Q: What surface does this 89-residue minibinder cover on its target, the transposase MuDR plant domain-containing protein from Acorus gramineus?

The target sequence, possibly a single domain, is: MIVGFRFPSVFHFRDALKQHCVINEFAVKYIKNDLLRVTTKCRVEKCTWRIHSSILQDGVTFKVKTFNENHTCPSINKVGNEMATSSWTRKKIVPILHTTPELGPSKLRIEIQNKYNIKLPYSRVLRARGKAMELIHGKPAESYKLIPELRQELLKANPDNVVEYQLDVDNTFMCFFVCLGACRMGFL

The starting binder is: NQKIIGYELFIISLKTLKKIVKKLKDKKAKKFLKNFLKKAKKKFPDVDDEDIEVQLELKKDENGQETLNVAALKANEDSDEVYEATYTQ

Backbone model:
């Protein structure tokens, strides 16, 4: 992250920003966060760390316009990092589940916490794992015989549950490729 | 590592699950889910049923082994408080 860095989209910038915060073990506040600009500061009220990025005239490229990289607050080590959102956690889980599809939420939580030196709430990992499994394996079995009437009642209650939930979870933090509803490829 | 050939995730409230369980005719499944409802409510005694999220994972592997995993957690909130149970063949 330096002034003048360019990103192909707002979504690439948002991902890089989240990764930067997770690696450097601090949380941010969003001052502005839309398709035209992203402005964030350190969560600690009087800390000087701040970044501003905005869209270029091509209507897609994001450029870092200003960046104060210096913190005046204490370092935040081993704190549950708010930037390790459900979306960020899901993105880190997907590669692991491609190679080890049986891995449960508890082992996934431990692996990600150790690799990135962060703390994650169990429910965040559980939800992120569910979305990752849908992305990797999301097709109905031709026959599900264990409790077929339960499946039928679940479908009646939420006929498009898998697709609808996927869009809802991804709308806040989706990069271009994951904002399927309002944000889908030039889909704005 | 068994290949997964079917995977579905349903997310409903505890309130909705209570309604579904009343309709079930399968006695084994009904007993399992009734016990899940009881234990989930004990985990979250001060949370209204519509504010308890239930995730139901329906999974089938290439050997035909099927599982139902259920988890109860507070809606719209991250925490370490989750109640989970598994039902298999």
């Amino acid at each position: 992250m330096i002034v003048g860095f360019r990103f192909p989209s707002v979504f690439h910038f948002r991902d890089a920003l989240k990764q930067h915060c997770v690696i450097n073990e601090f949380a941010v506040k969003y001052i502005k966060n839309d398709l035209l600009r992203v402005t964030t500061k350190c969560r600690v009220e009087k800390c000087t760390w701040r970044i501003h990025s905005s869209i270029l005239q091509d209507g897609v490229t994001f450029k870092v316009k200003t960046f104060n990289e210096n913190h005046t607050c204490p370092s935040i080590n081993k704190v549950g990092n708010e930037m390790a959102t459900s979306s960020w956690t899901r993105k880190k889980i997907v590669p692991i589940l491609h190679t080890t599809p049986e891995l449960g939420p508890s082992k996934l939580r431990i692996e990600i916490q150790n690799k990135y030196n962060i703390k994650l709430p169990y429910s965040r990992v559980l939800r992120a794992r569910g979305k990752a499994m849908e992305l990797i394996h999301g097709k109905p079995a031709e026959s599900y015989k264990l409790i077929p009437e339960l499946r039928q009642e679940l479908l009646k209650a939420n006929p498009d549950n898998v697709v609808e939930y996927q869009l809802d979870v991804d709308n806040t933090f989706m990069c271009f490729f994951v904002c399927l509803g309002a944000c889908r490829m030039g889909f704005l | 590592n068994q290949k997964i050939i079917g995977y579905e995730l349903f997310i409903i409230s505890l309130k909705t699950l209570k309604k579904i369980v009343k309709k079930l005719k399968d006695k084994k499944a009904k007993k399992f889910l009734k016990n899940f409802l009881k234990k989930a409510k004990k985990k979250f005694p001060d949370v209204d049923d519509e504010d308890i999220e239930v995730q139901l994972e329906l999974k089938k592997d290439e050997n035909g082994q099927e599982t139902l995993n259920v988890a109860a957690l507070k809606a719209n909130e991250d925490s370490d408080e989750v109640y989970e149970a598994t039902y298999t063949q």

A: It covers helices and loops running mainly from target Pro121 to Leu155, with a cluster of arginines toward one end and a leucine-rich patch toward the other. All structures and outcomes here are predictions, with no measurements behind them. Each variant is compared with the reference, meaning the best design so far.

Q: Does Glu66→Lys, in binder strand 3, make binding less effective?

A: Yes, far less effective in the prediction. Glu66 lies against target Tyr144, Lys145 and Leu146 and hydrogen-bonds to the backbone of the last two. Lysine keeps only the Leu146 contact, probably because its amine cannot accept those bonds.

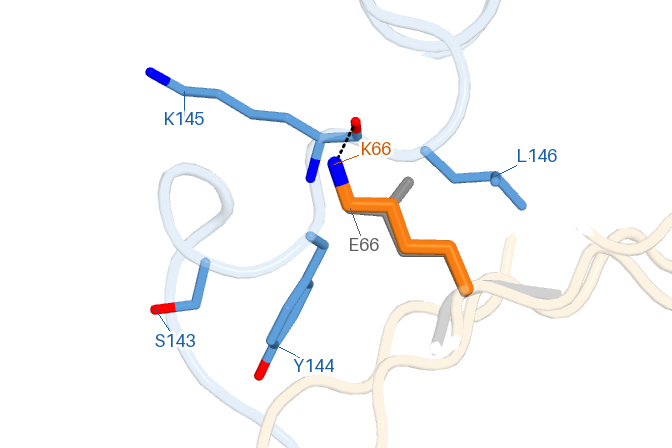
Glu66→Lys is shown with the old side chain gray, the new one orange, and target Ser143 through Leu146 blue. Here and below, any dashes link polar atoms that lie close in one sampled model; the text follows the consensus of the predictions, so the two can differ.

Q: How does predicted affinity change with Ile12→Ala, in strand 1?

A: It falls. Isoleucine rests on target Leu154, whereas alanine makes no steady contact and seems too short to reach.

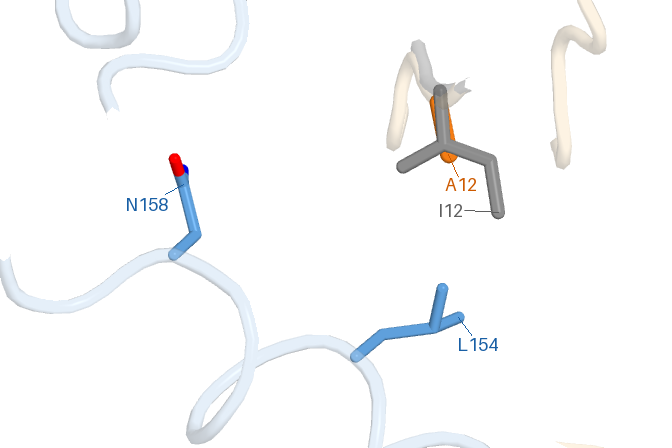
Ile12→Ala is shown with target Leu154 and Asn158.

Q: Is the variant with Glu57→Tyr in strand 2 and Asp78→Gln in a loop a tighter or looser binder?

A: Much looser, as modelled. Glu57 forms a salt bridge with target Arg129, and Asp78 with target Arg124 and Arg127. Removing both charges plausibly costs that attraction, but the variant cannot be placed reliably, and the two effects cannot be separated.

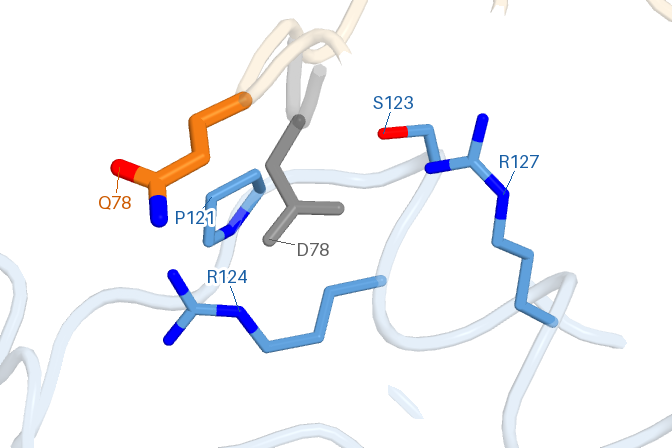
Asp78→Gln is overlaid on the earlier pose near target Pro121, Arg124 and Arg127.

Q: Does the Gly6→Lys variant, altered in strand 1, gain or lose affinity?

A: It loses a great deal of predicted affinity. Glycine only grazes target Lys139, Pro140 and Ala141. A long, positive side chain may crowd that loop, though there is no dependable bound structure to confirm this.

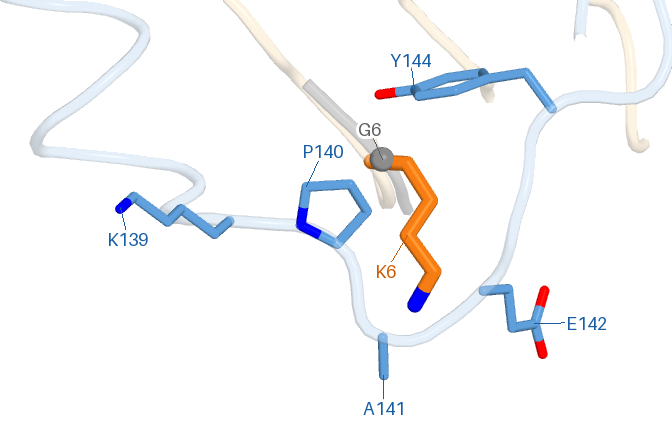
Gly6→Lys is shown with target Lys139, Pro140, Ala141 and Tyr144.

Q: Would the loop mutation Asp78→Tyr improve, impair or maintain binding?

A: It is expected to impair it. Tyrosine still touches target Pro121 and Arg124, leans on Arg127 and adds a hydrogen bond to target Ser86. These apparently do not make up for aspartate's salt bridges to the arginines.

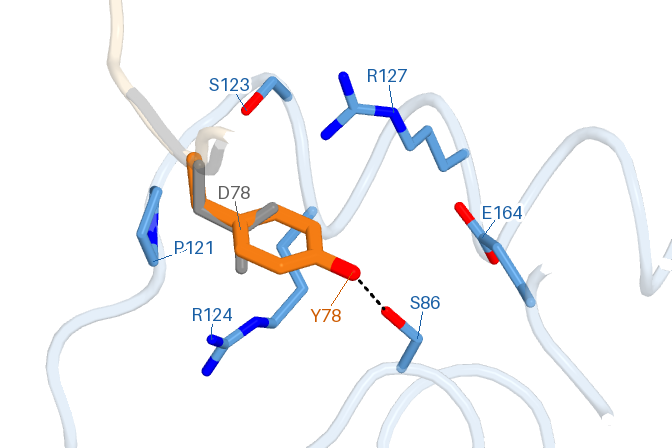
Asp78→Tyr is shown with target Ser86, Pro121, Arg124 and Arg127.

Q: Do Glu66→Gln and, in strand 4, Tyr87→Phe together make the binder less effective?

A: Yes, predicted binding is far weaker. Glutamine retains glutamate's contacts, and phenylalanine sits on target Leu146 and Ile147 as tyrosine does. Elsewhere, binder Tyr7 and Thr67 lose backbone hydrogen bonds to target Lys139 and Tyr144, but the mutated residues' own contacts do not explain the drop.

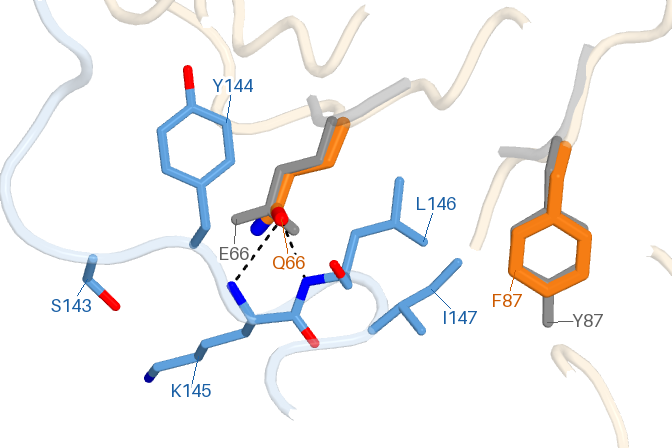
Glu66→Gln and Tyr87→Phe are shown with target Ser143 through Ile147.

Q: What happens to predicted affinity with Ile20→Met, in helix 1, plus Glu66→Ser?

A: It falls steeply. Methionine preserves isoleucine's contacts with target Glu153 and Leu154, while serine only brushes the target loop that glutamate bonds to. Serine's short reach is a likely cause, although the variant also loses the salt bridge from binder Lys23 to target Glu153, and methionine may contribute.

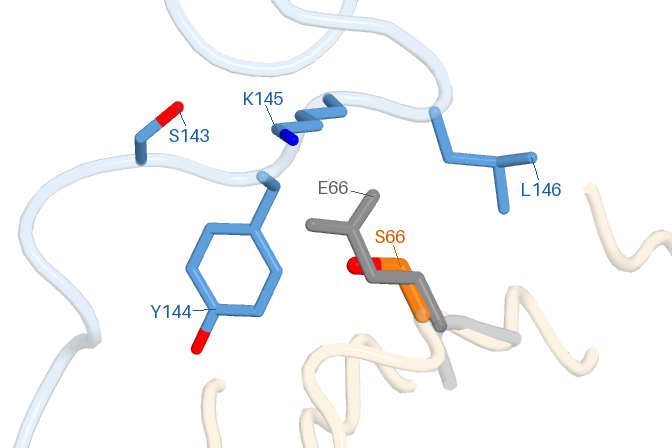
Glu66→Ser is shown with target Tyr144, Lys145 and Leu146.

Q: Relative to the reference, is Glu66→Gln alone tighter or looser?

A: Looser, by prediction. The hydrogen bonds to target Lys145 and Leu146 persist, so a neutral amide may simply hold that backbone less well than a charged carboxylate. The drop is larger when Tyr87→Phe accompanies it, suggesting that the tyrosine hydroxyl matters, at least alongside Gln66.

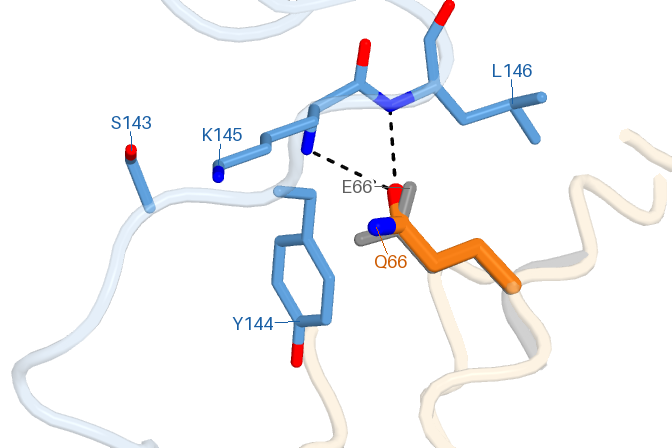
Glu66→Gln is shown with target Ser143 through Leu146.

Q: Is affinity gained or lost with Lys74→Arg in strand 3 and Gln89→His at the binder's tail?

A: The variant loses predicted affinity. Position 74 keeps its backbone hydrogen bond to target Arg127, and position 89 still touches target Leu146. Farther off, binder Ile12 and Lys23 lose their links to target Leu154 and Glu153, but nothing local explains the result.

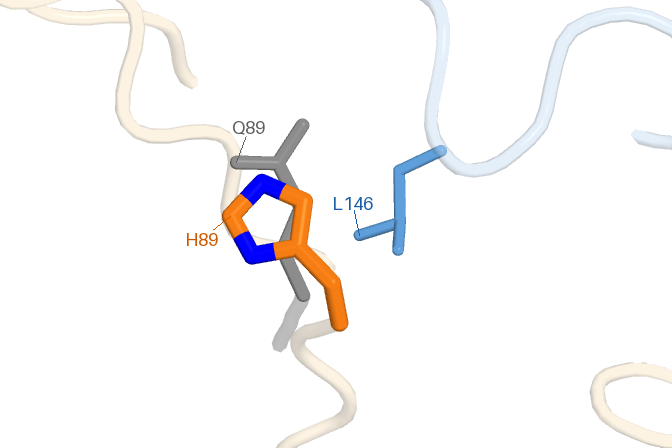
Gln89→His is shown with target Leu146.

Q: What is the expected effect on binding of Ile5→Thr with Leu9→Gly, both in strand 1?

A: The pair likely impairs it severely. Position 5 has little contact either way. Leu9 covers target Gly130 and Glu134, while glycine offers only a backbone hydrogen bond to Glu134. Lost packing and a floppier strand could be responsible, though this variant cannot assign the blame.

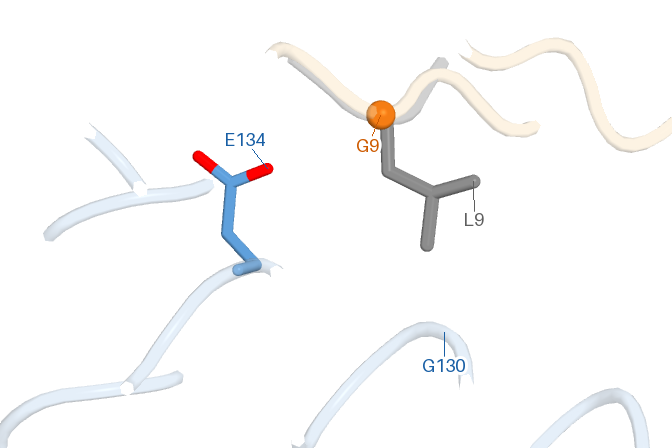
Leu9→Gly is shown with target Gly130 and Glu134.

Q: Does Glu66→Ala leave the binder less effective?

A: Yes, modelled binding is much weaker. Of glutamate's contacts, alanine retains only a touch on target Leu146. A methyl group cannot hydrogen-bond to the target backbone, which probably accounts for the loss.

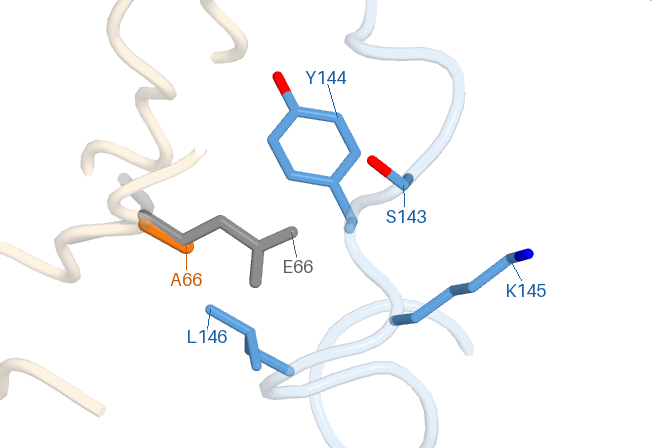
Glu66→Ala is shown with target Tyr144, Lys145 and Leu146.

Q: Describe the change in predicted affinity from Ile12→Arg together with Leu24→Gly, in the loop after helix 1.

A: It rises, and this variant replaces the starting design as the reference. Arginine trades isoleucine's packing on target Leu154 for hydrogen bonds to the backbone of Leu154 and Ala157. Nearby, binder Ser13 and Thr16 gain hydrogen bonds to target Asp160. Glycine gives up most of leucine's contact with target Glu149 and Leu150. The new polar network may outweigh the lost packing, but neither mutation can be credited alone.

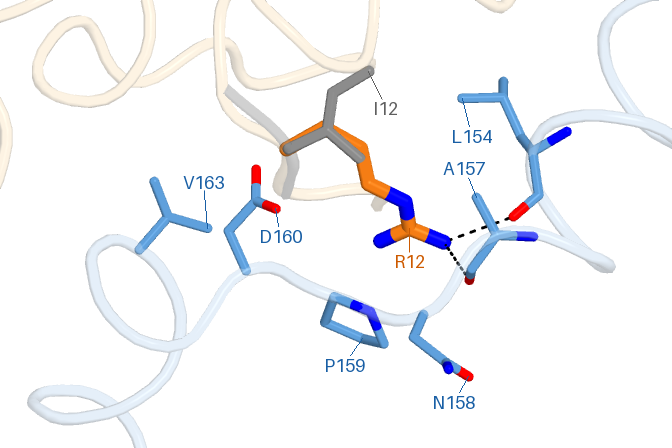
Ile12→Arg is shown with target Leu154, Ala157 and Asp160.

Q: Against this new reference, is the Glu66→Ile variant tighter or looser?

A: Far looser, as computed. Isoleucine has no lasting contact with the target, so the bonds to its Lys145 and Leu146 disappear. Binder Ser13 also loses its backbone bond to target Asp160, suggesting that the disturbance spreads.

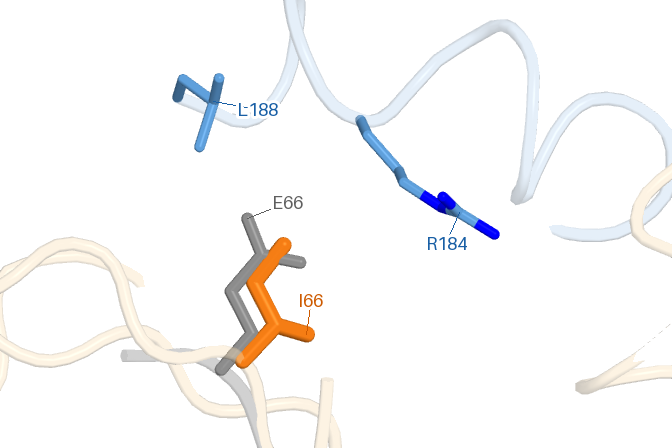
Glu66→Ile is shown with target Arg184 and Leu188, with the old binder overlaid on the new pose.

Q: Does the binder gain or lose affinity with Ile4→Leu, in its opening loop, and Glu66→Leu?

A: It is predicted to lose heavily. Either residue at position 4 rests against target His137. Leu66 touches only target Tyr144 and forms none of glutamate's hydrogen bonds, making it the likelier cause given the other substitutions there.

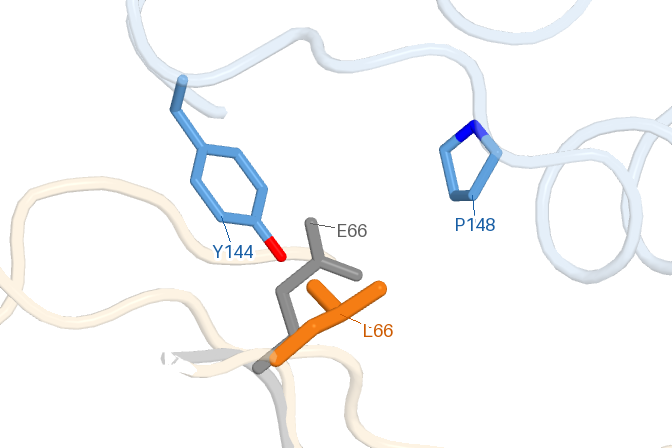
Glu66→Leu is shown with target Tyr144 and Pro148, with the old binder overlaid on the new pose.

Q: Estimate whether the loop mutation Val82→Ile improves, impairs or maintains binding.

A: It is expected to roughly maintain it. Both side chains lie against target Tyr122 and Ser123, so the extra carbon seems to fit without adding much. The reference keeps valine.

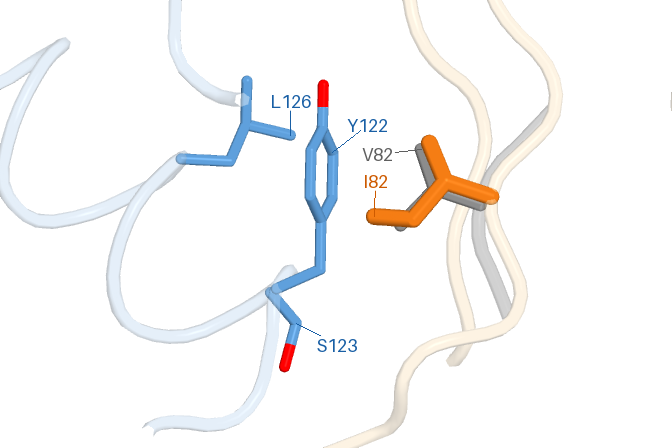
Val82→Ile is shown with target Tyr122, Ser123 and Leu126.

Q: Does Ile5→Thr by itself render the binder less effective?

A: No, it is predicted to bind more effectively, and the mutation joins the reference. Both residues merely skim target Lys139 and Ala141, so direct contacts do not explain the gain. The strand may settle differently, since binder Tyr7 now touches target Gly138 and binder Glu8 hydrogen-bonds to target Tyr144. This also points to Leu9→Gly as the trouble in the earlier pair, although the background differs.

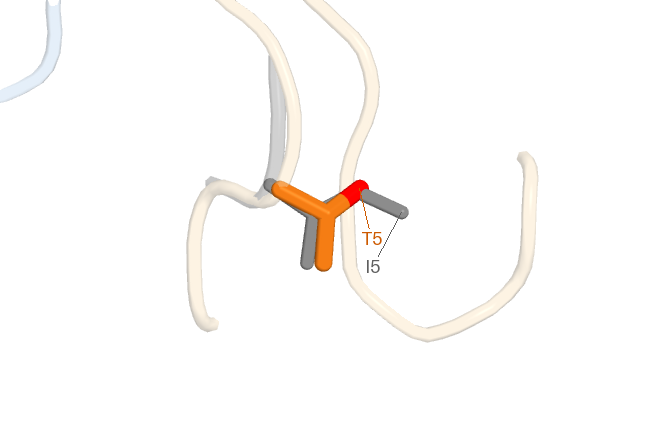
Ile5→Thr is shown with no target residue close enough to be drawn.

Q: How does predicted affinity respond to the loop mutation Asp80→Ser?

A: It falls sharply. Aspartate makes a salt bridge with target Arg109 and a hydrogen bond to the backbone of target Tyr122. Serine is shorter and uncharged and probably cannot do both jobs, though this variant's placement is too uncertain to reveal its contacts.

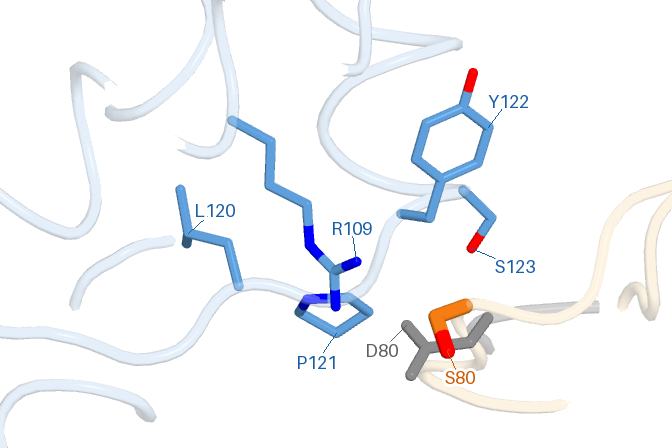
Asp80→Ser is overlaid on the earlier pose near target Arg109, Pro121 and Tyr122.

Q: Do Arg12→Leu and Glu57→Met give a tighter or looser binder than the reference?

A: A looser one, in the prediction. Leucine touches target Leu154 but forfeits arginine's bonds to the target backbone. Methionine loses the salt bridge to target Arg129 and finds no stable partner. Either loss could contribute.

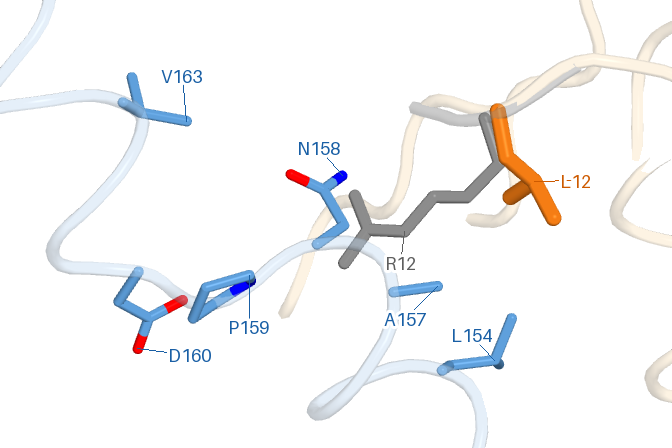
Arg12→Leu is shown with target Leu154, Ala157 and Asp160.

Q: Which design comes out best overall?

A: The one carrying Ile5→Thr, Ile12→Arg and Leu24→Gly. It is predicted to bind far better than the starting design, and its interface is modelled with confidence.

Its sequence is: NQKITGYELFIRSLKTLKKIVKKGKDKKAKKFLKNFLKKAKKKFPDVDDEDIEVQLELKKDENGQETLNVAALKANEDSDEVYEATYTQ

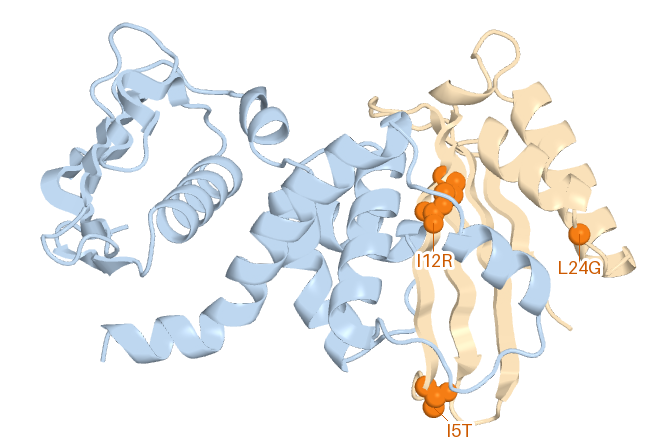
The whole final complex shows the target in pale blue and the binder in pale orange, with side chains that differ from the start as orange spheres.

Q: What does this target want from a binder?

A: The predictions favor acidic side chains at specific sites. The clearest is binder Glu66, which bonds to the backbone of target Lys145 and Leu146, and where even glutamine falls short. Binder Asp80 pairs with target Arg109, and Asp78 with target Arg124 and Arg127. Binder Glu57 opposite target Arg129 fits the pattern, though it is only changed alongside other mutations.

Along binder strand 1, they favor threonine at 5, glycine over lysine at 6, and probably leucine's bulk at 9. Position 12 appears to need a side chain long enough to reach target Leu154, with arginine, accompanied by Gly24, faring best. Binder Phe10, Ile20, Leu56, Leu58 and Tyr87 cover the target's hydrophobic patch, and position 82 accepts valine or isoleucine.

The predictions argue against neutralizing or reversing the acidic anchors, trimming the side chains at 9 and 12, and assuming that a conservative swap is harmless because its local contacts survive.